Substitutions in a nanobody against a Uma2 family endonuclease

The target is a Uma2 family endonuclease from an unclassified Tolypothrix.

Target sequence: MCHWSLVIGHLGFVSNYPLPITYYQTLSEICLIIEVADSSLKLDCEIKGKSYLKARIRDYWVLDVVNCQLQVVREPTDDGYQSEQILSEDETISPLEFPDLRITVLQMLPLVNK

Starting nanobody, numbered sequentially along the chain: QVQLVESGGGLVQAGDSLTLSCAASGRTFFVNGMGWFRQHPGKEREFVASISLRDGSTYYADSVKGRFTISRDDVKNMVYLQMNSLKPEDTAVYYCAAGMLAITTTRPELYIYWGQGTQVTVSS

This is the structural model for those sequences.
Amino acid sequence: MCHWSLVIGHLGFVSNYPLPITYYQTLSEICLIIEVADSSLKLDCEIKGKSYLKARIRDYWVLDVVNCQLQVVREPTDDGYQSEQILSEDETISPLEFPDLRITVLQMLPLVNK
Amino acid sequence: QVQLVESGGGLVQAGDSLTLSCAASGRTFFVNGMGWFRQHPGKEREFVASISLRDGSTYYADSVKGRFTISRDDVKNMVYLQMNSLKPEDTAVYYCAAGMLAITTTRPELYIYWGQGTQVTVSS
């Protein structure tokens, strides 16, 4: 299991982890999913990523709080996510649905991991 | 898993001051940004102020800039909104909000946790 799951939608959000929701209705409103993990939980976030791919979640982030890295996968297809970026602490990303919002990976990390 | 509780609302006269408080409890480890929003009767929620808990930077809606001040107490896990020179148009339910991004964002969808709200009423 990932450490935390954060789900962001147009109507505000929630995460309830673990969450086997009825995804087709709920997931169509989702703009971004962020999973927060340490290195020991990366496999669990990859397993969750397969479910998000099946649901065609367009913007999926995995924040590794131990290595201070952000994995971003996009472009879901029958063959998998076709876009992947791995960002270090000082690098910047914008969510697909909020392109004018520039976020540095450091801004996502818990304050105690600094 | 984070609970936010607002307090300090009430009925005041135009020109008065109020301080709102927001207490955060629970698993606040990933709470890196906080803000205040308000909802006027019959309207959508609108942004008031935000603060990044990483560097203390703040941002304000134009309608409150110079009158309202957002601040924090990291030891108590509290965020405050000092509201000075209150006007009748400041009448609203005020909501505290918290999110994982250490940024000053105006976008309600980037705040994950929300309080129940506290009423502020400013009489003319």
């Amino acid at each position: 299991m990932c450490h935390w799951s954060l789900v962001i939608g147009h109507l505000g959000f929630v995460s309830n982890y673990p969450l086997p929701i009825t995804y087709y209705q709920t997931l169509s409103e989702i703009c971004l999913i962020i999973e927060v993990a340490d290195s020991s939980l990366k496999l669990d976030c990859e397993i969750k990523g397969k479910s998000y791919l099946k649901a065609r979640i367009r913007d999926y982030w995995v924040l590794d709080v131990v290595n201070c890295q952000l994995q971003v996968v996009r472009e879901p297809t029958d063959d998998g996510y076709q876009s992947e970026q791995i960002l270090s602490e000082d690098e910047t990303i914008s969510p697909l649905e909020f392109p004018d919002l520039r976020i540095t990976v450091l801004q996502m990390l818990p304050l105690v991991n600094k | 898993q984070v609970q936010l509780v607002e307090s300090g609302g009430g009925l005041v006269q135009a020109g008065d001051s109020l301080t709102l408080s927001c207490a955060a409890s629970g698993r606040t480890f990933f709470v890196n940004g906080m803000g205040w929003f308000r909802q006027h009767p019959g309207k959508e929620r609108e942004f008031v102020a935000s603060i990044s808990l990483r560097d203390g930077s703040t941002y304000y809606a134009d309608s409150v800039k110079g009158r309202f001040t957002i601040s924090r107490d990291d030891v108590k896990n509290m965020v405050y909104l000092q509201m000075n020179s209150l006007k009748p148009e400041d009448t609203a339910v005020y909501y505290c909000a918290a999110g994982m991004l250490a940024i000053t964002t105006t976008r309600p969808e980037l705040y994950i946790y929300w309080g129940q709200g506290t009423q502020v009423t400013v009489s003319s």

Binding has not been measured, so every structure and outcome here is a computed prediction.

1. After A102Q, the binder is predicted to bind more loosely than the starting design, our first reference. Binder Ala102, in CDR3, rests against target Gln107, and their backbones share a hydrogen bond. With glutamine, the binder cannot be placed on the target reliably. Such a close backbone approach may leave little room for a long side chain. The starting design remains the reference.

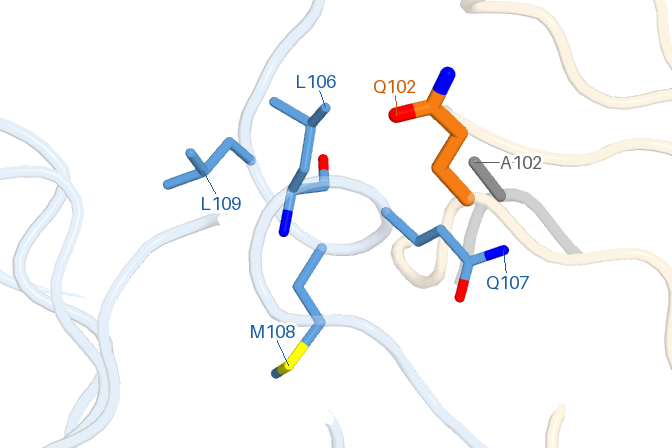
A102Q near target Leu106, Gln107, Met108 and Leu109, with the old side chain gray, the new one orange and target residues blue. The close-ups each come from a single predicted structure, whose polar contacts are dashed; the text follows the consensus of the predictions, so the two can differ.

2. With F29D, the modelled complex holds together about as well as before. Binder Phe29, in CDR1, lies against target Pro110, whereas the aspartate meets target Lys114. Trading a large ring for a small acid with so little effect suggests that the ring brings little net benefit here. The substitution is not kept.

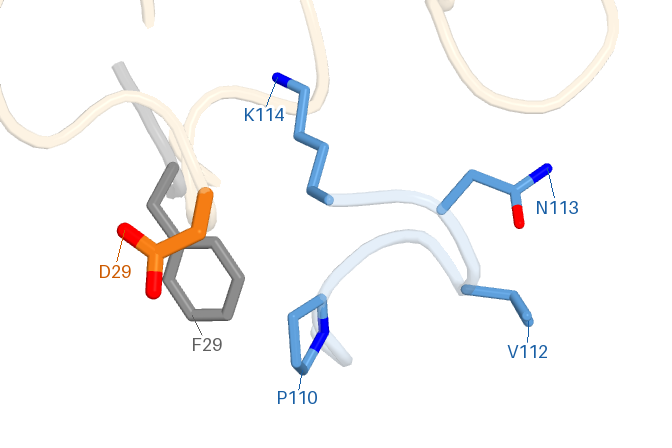
F29D beside target Pro110, Val112, Asn113 and Lys114.

3. Predicted affinity after L101F/I103F stands above that of the reference. In CDR3, binder Leu101 touches target Ile103 and Met108, while its replacement reaches target Ile34, Trp61, Leu101 and Ile103. At binder position 103, phenylalanine keeps the contact with target Gln107 but gives up target Leu101. Fuller coverage of a hydrophobic patch by binder Phe101 is a plausible cause, although neither substitution is tested alone. This candidate becomes the reference.

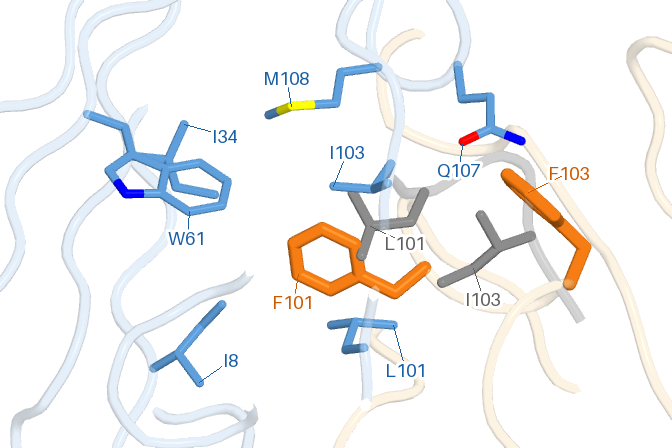
L101F/I103F among target Ile34, Trp61, Leu101, Ile103, Gln107 and Met108.

4. Think of F29M/R107I as neutral for predicted binding. Binder Met29 touches target Pro110 just as phenylalanine does. In CDR3, binder Ile107 preserves the contact with target Phe98 but cannot form the arginine's salt bridge to target Asp100. That bridge may be dispensable, or its loss may be offset by new contacts from binder Phe30 and Asn32. The reference is unchanged.

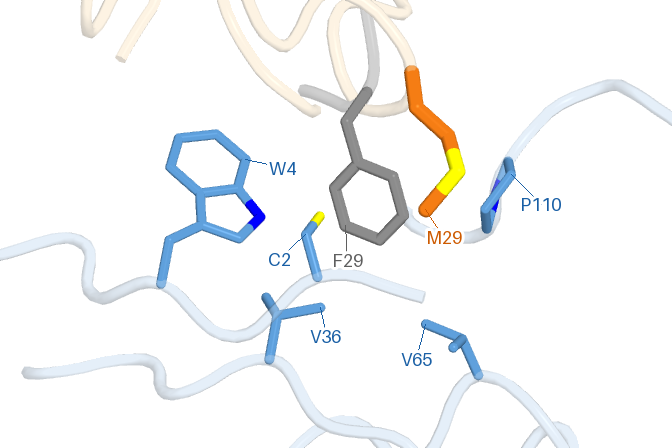
F29M near target Trp4, Val36, Val65 and Pro110.

5. After R54L/T104S, the binder is expected to bind far more loosely. Binder Arg54, in CDR2, forms hydrogen bonds to the backbone of target Leu106 and Leu109, while binder Thr104, in CDR3, only grazes the target. The candidate has no dependable bound structure. Since a leucine side chain cannot donate hydrogen bonds, R54L is the likelier culprit, but the pair does not prove it. Both are discarded.

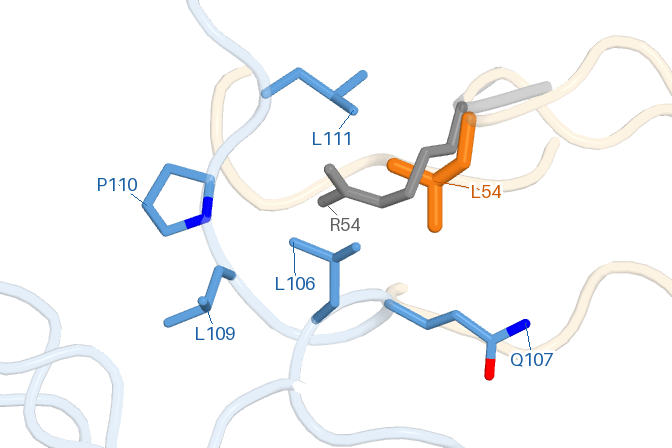
R54L overlaid on the reference pose, by target Leu106, Gln107, Leu109 and Leu111.

6. Owing to R107S/I112M, the predicted complex weakens. Binder Ser107 makes no lasting contact, giving up both target Phe98 and the salt bridge to target Asp100. Further along CDR3, binder Met112 keeps target Leu6 and Phe13 and adds Trp4, which binder Arg27 no longer touches. Comparison with candidate 4 suggests that covering Phe98 matters more than the salt bridge, though each case includes a second substitution. The reference stays.

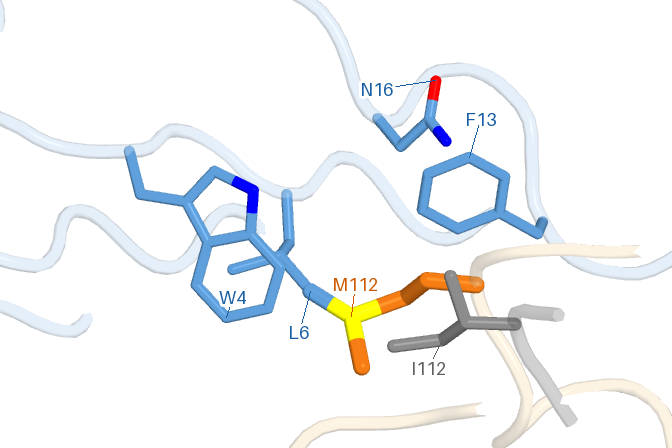
I112M beside target Trp4, Leu6, Phe13 and Asn16.

7. Computed affinity after N32I/R54Y falls far below that of the reference. Binder Asn32, in CDR1, only brushes the stretch of target that binder Arg54 holds through hydrogen bonds. No trustworthy arrangement emerges for the candidate, so there are no new contacts to read. Tyrosine probably cannot reproduce arginine's several bonds, and the isoleucine may do harm of its own. Neither is carried forward.

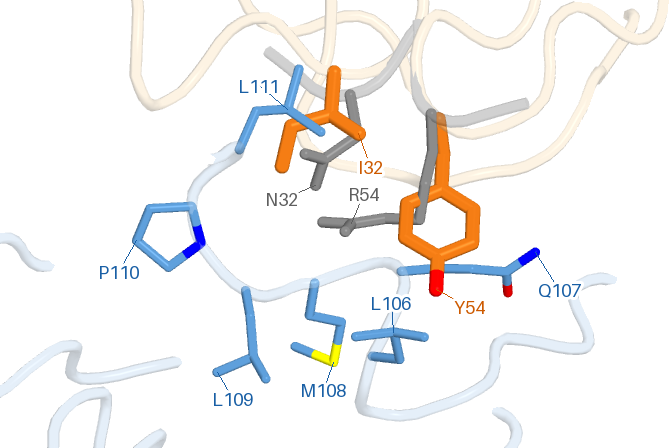
N32I/R54Y superimposed on the reference pose, along target Leu106 to Leu111.

8. Think of F29A/F103I as a predicted upgrade to binding. Binder Ala29 just skims target Pro110 and Leu111, and binder position 103 returns to isoleucine, trading target Gln107 for target Leu101. Elsewhere, binder Arg27 gains a hydrogen bond to the backbone of target His3, and binder Phe30 reaches target Val65. A smaller residue may let CDR1 settle better, but the restored isoleucine could contribute too. Both enter the reference, alongside Phe101.

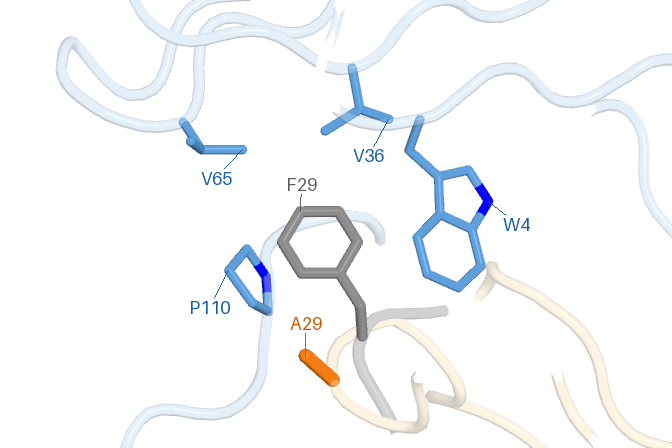
F29A near target Trp4, Val36, Val65 and Pro110.

9. After I112F, the binder is predicted to bind much as before. Binder Ile112 touches target Leu6, and phenylalanine keeps that contact while extending to target Ile8. An extra hydrophobic contact does not automatically improve a design, and the contacts do not reveal why this one adds nothing. The reference keeps isoleucine.

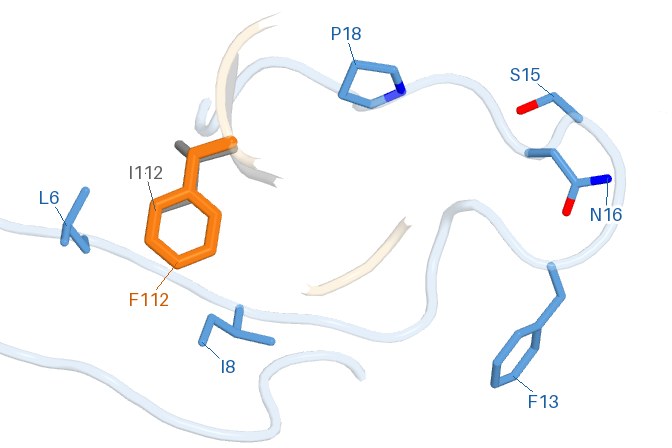
I112F among target Leu6, Ile8, Phe13 and Ser15.

10. Owing to R54M, the modelled complex weakens sharply. This time binder Arg54 is replaced alone, and that is enough to leave the binder without a convincing placement. Methionine is long and flexible like arginine, but lacks the charged group that bonds to the backbone of target Leu106 and Leu109. The site appears to need those hydrogen bond donors, which also fits the leucine and tyrosine results. Arg54 stays.

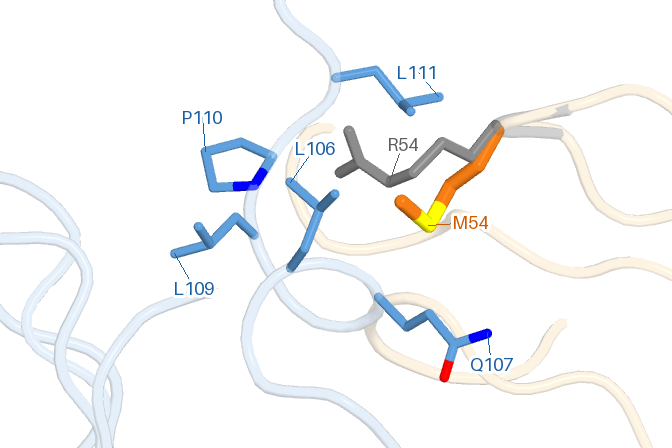
R54M overlaid on the reference pose, by target Leu106, Leu109, Pro110 and Leu111.

11. Predicted affinity after M100F/A102G rises above that of the reference. In CDR3, binder Phe100 retains methionine's contacts with target Leu6, Ile34 and Met108 and adds Trp4 and Val36. Binder Gly102 keeps the backbone pairing with target Gln107 and makes a further hydrogen bond to it. Binder Ala29 also gains a backbone bond with target Leu111. The ring may fill the hydrophobic surface better while glycine permits a closer approach, but their shares cannot be separated. Both join the reference.

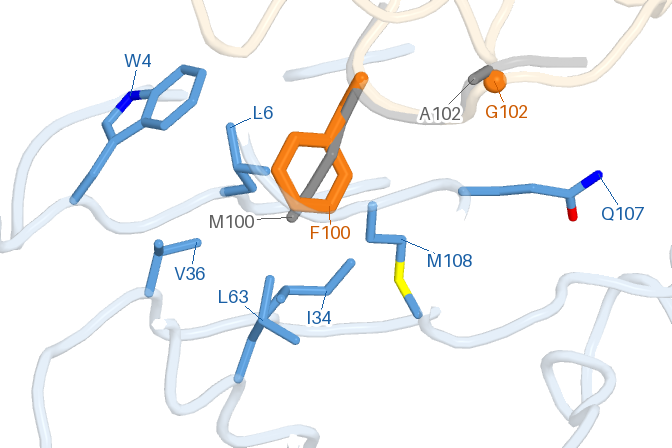
M100F/A102G among target Trp4, Leu6, Ile34, Val36, Gln107 and Met108.

12. Think of G102Q/L110Y as a large downgrade to predicted binding. In the reference, binder Gly102 bonds to target Gln107, and binder Leu110, in CDR3, lies against target Phe98 and Leu101. The candidate yields no reliable complex. This echoes the glutamine in candidate 1 and fits a shortage of space at position 102, although the bulkier tyrosine could also interfere. The pair is dropped.

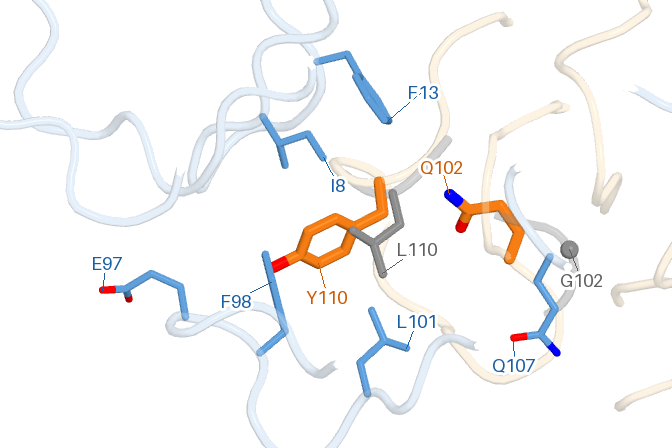
G102Q/L110Y placed on the reference pose, near target Phe98, Leu101 and Gln107.

13. After T28A/A29F, the binder is expected to hold far more loosely. In CDR1, binder Thr28 hardly meets the target, while Ala28 touches target Trp4. Binder Phe29 contacts target Trp4, Val65 and Pro110, but forfeits alanine's backbone hydrogen bond with target Leu111 and its contact with Lys114. The added packing may come at the price of a well-seated loop, though either substitution could be responsible. The reference is retained.

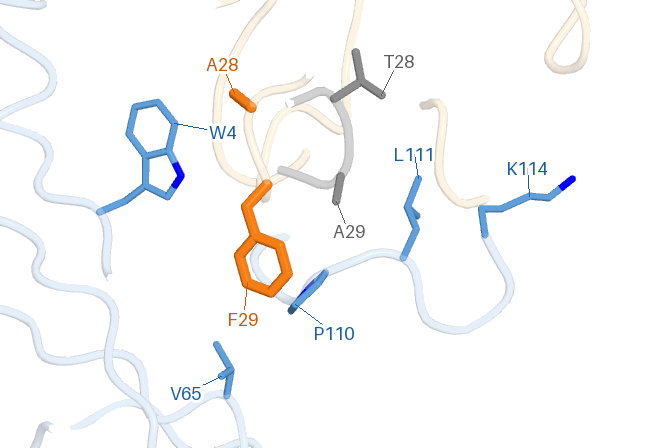
T28A/A29F beside target Trp4, Val65, Pro110, Leu111 and Lys114.

14. Owing to F100R, the computed complex weakens. Binder Arg100 still touches target Trp4 and finds hydrogen bonds to the backbone of target Ser5 and Asn16, but it abandons target Leu6, Ile34, Val36 and Met108. Its neighbor, binder Phe101, loses target Ile8, Trp61 and Ile103 while picking up Leu6. The polar bonds apparently fail to repay the lost hydrophobic packing, and Phe100 stays.

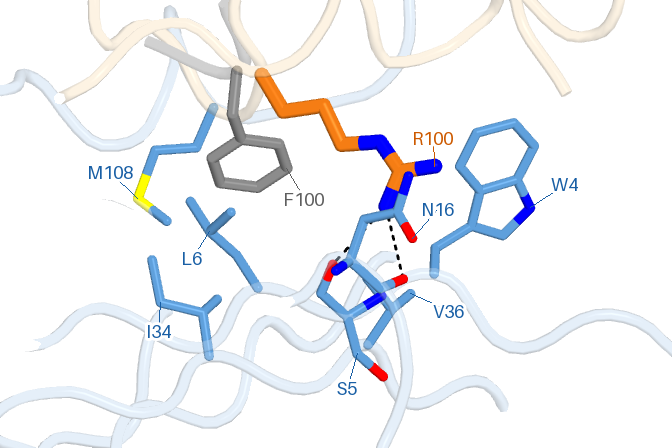
F100R among target Trp4, Ser5, Leu6, Asn16, Ile34 and Met108.

15. Modelled affinity after E109R stands above that of the reference. Binder Glu109, in CDR3, touches only target Phe98. Arginine keeps that contact, forms a salt bridge with target Glu97, bonds to the backbone of target Gly9 and His10, and lies along His10 and Gly12. Its own backbone pairs with that of target Phe13. An acid and nearby backbone carbonyls plausibly suit a positive donor better than another acid. This candidate becomes the reference.

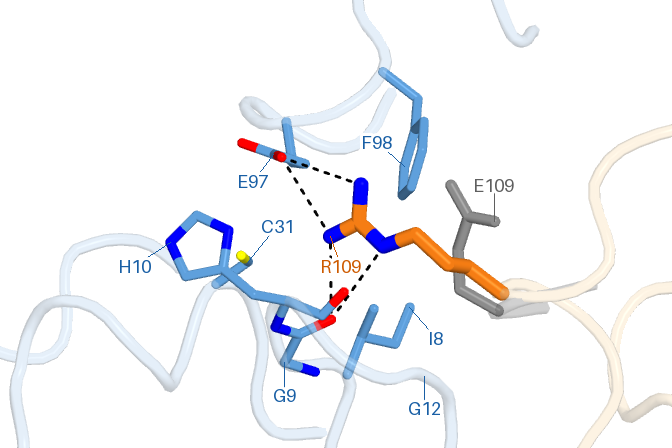
E109R near target Gly9, His10, Gly12, Glu97 and Phe98.

16. Think of R27K/F101W as a steep downgrade to expected binding. In CDR1, binder Arg27 rests on target Trp4, which lysine scarcely reaches. Binder Trp101 keeps most of phenylalanine's partners, exchanging target Phe13 for Leu32. However, binder Gly102 loses its extra bond to target Gln107, and binder Arg109 loses its backbone pairing with target Phe13. The larger ring may push CDR3 out of position, though the lysine may share the blame. Neither is kept.

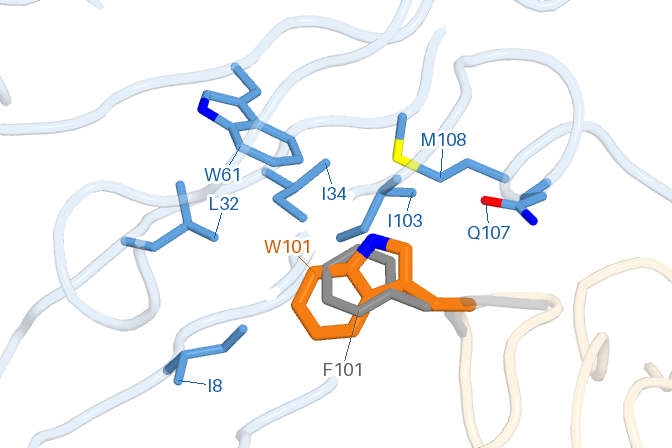
F101W among target Ile8, Leu32, Ile34, Trp61, Ile103 and Met108.

17. After L110R/Y113R, the binder is predicted to bind far more weakly. Binder Leu110 covers target Phe98 and Leu101, whereas binder Tyr113, also in CDR3, makes only glancing contact with target Trp4 and Ser15. The candidate's position on the target is too uncertain to interpret. Putting a charge against hydrophobic side chains is a reasonable explanation, but L110R is not tested alone. The reference stands.

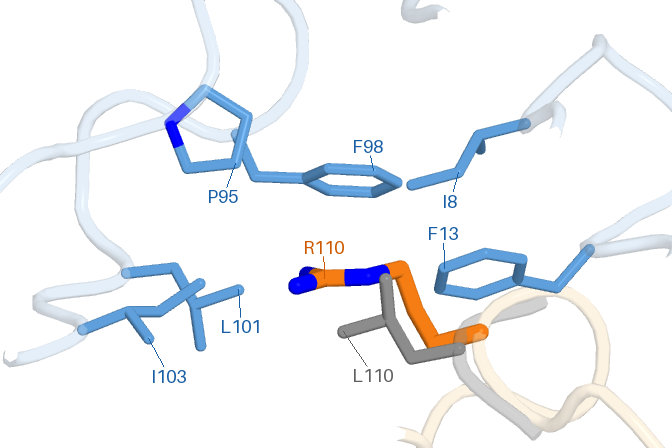
L110R superimposed on the reference pose, near target Ile8, Phe13, Phe98 and Leu101.

18. Owing to R27Y/R54P, the predicted complex weakens greatly. Binder Tyr27 maintains the contact with target Trp4. Binder Pro54 still touches target Gln107 and Leu111, but makes none of arginine's hydrogen bonds to the backbone of target Leu106, Leu109 and Pro110. Binder Phe100 also loses target Ile34 and Val36. Given the result for R54M alone, the missing arginine is the probable cause. Both substitutions are rejected.

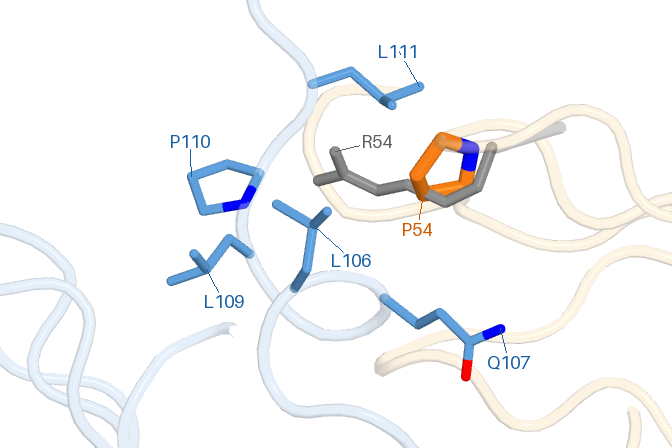
R54P beside target Leu106, Gln107, Leu109, Pro110 and Leu111.

19. Computed affinity after F100V lies far below that of the reference. Binder Val100 reaches target Trp4 and Leu6 but misses Phe13, Ile34, Val36 and Met108, and hydrogen bonding by binder Gly102 and Arg109 diminishes too. Taken with methionine and arginine at this position, valine suggests that the side chain needs reach as well as hydrophobic character. The reference keeps Phe100.

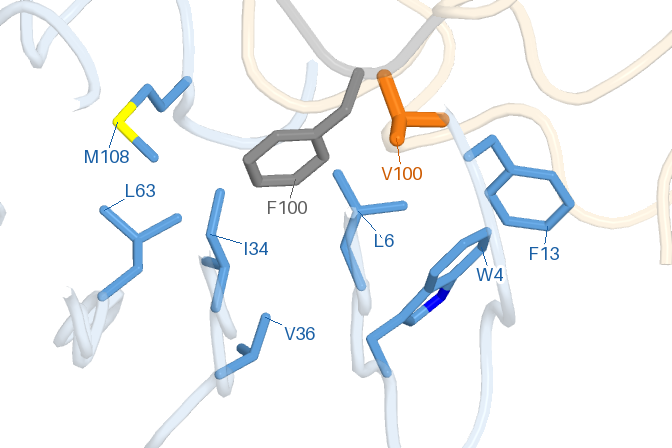
F100V among target Trp4, Leu6, Phe13, Ile34, Val36 and Met108.

The best design is candidate 15, which carries F29A/M100F/L101F/A102G/E109R relative to the start. Its interface is modelled with confidence, and it is predicted to bind far better than the starting nanobody.

Final sequence: QVQLVESGGGLVQAGDSLTLSCAASGRTAFVNGMGWFRQHPGKEREFVASISLRDGSTYYADSVKGRFTISRDDVKNMVYLQMNSLKPEDTAVYYCAAGFFGITTTRPRLYIYWGQGTQVTVSS

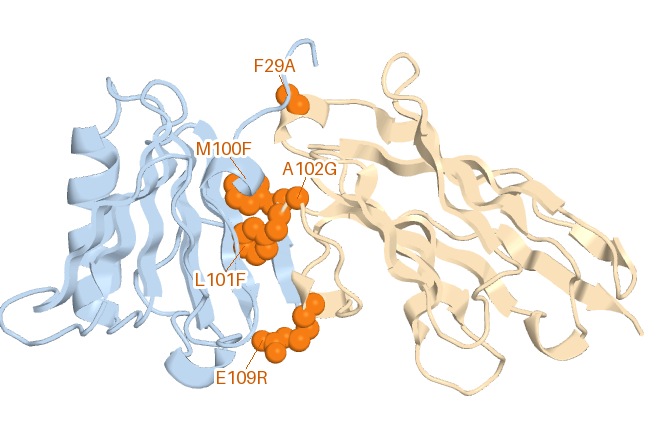
The whole final complex, with the target pale blue, the binder pale orange and side chains that differ from the start as orange spheres.

For this target, the predictions favor a hydrophobic center in CDR3. Phenylalanines at binder positions 100 and 101 together cover target Trp4, Leu6, Ile8, Phe13, Ile34, Val36, Trp61, Ile103 and Met108. Next to them, a very small residue at position 102 pairs its backbone with target Gln107, while binder Ile103 and Leu110 extend the nonpolar contact to target Leu101 and Phe98.

Around that center, they favor arginines that bond to the target's backbone. Binder Arg54 holds target Leu106, Leu109 and Pro110, and binder Arg109 holds target Gly9 and His10 while pairing with Glu97. In CDR1, the preferred arrangement has a small Ala29 against the backbone of target Leu111, with binder Arg27 and Phe30 on target Trp4. Binder positions 107 and 112 look more forgiving, accepting isoleucine and phenylalanine respectively.

The predictions argue against replacing binder Arg54, putting a short or charged residue at position 100, or placing glutamine at 102. On the less direct evidence of paired substitutions, they also discourage tryptophan at 101, serine at 107, tyrosine or arginine at 110, and a return to phenylalanine at 29. Added contacts appear worthwhile only when the hydrophobic center and the main backbone hydrogen bonds around it are preserved.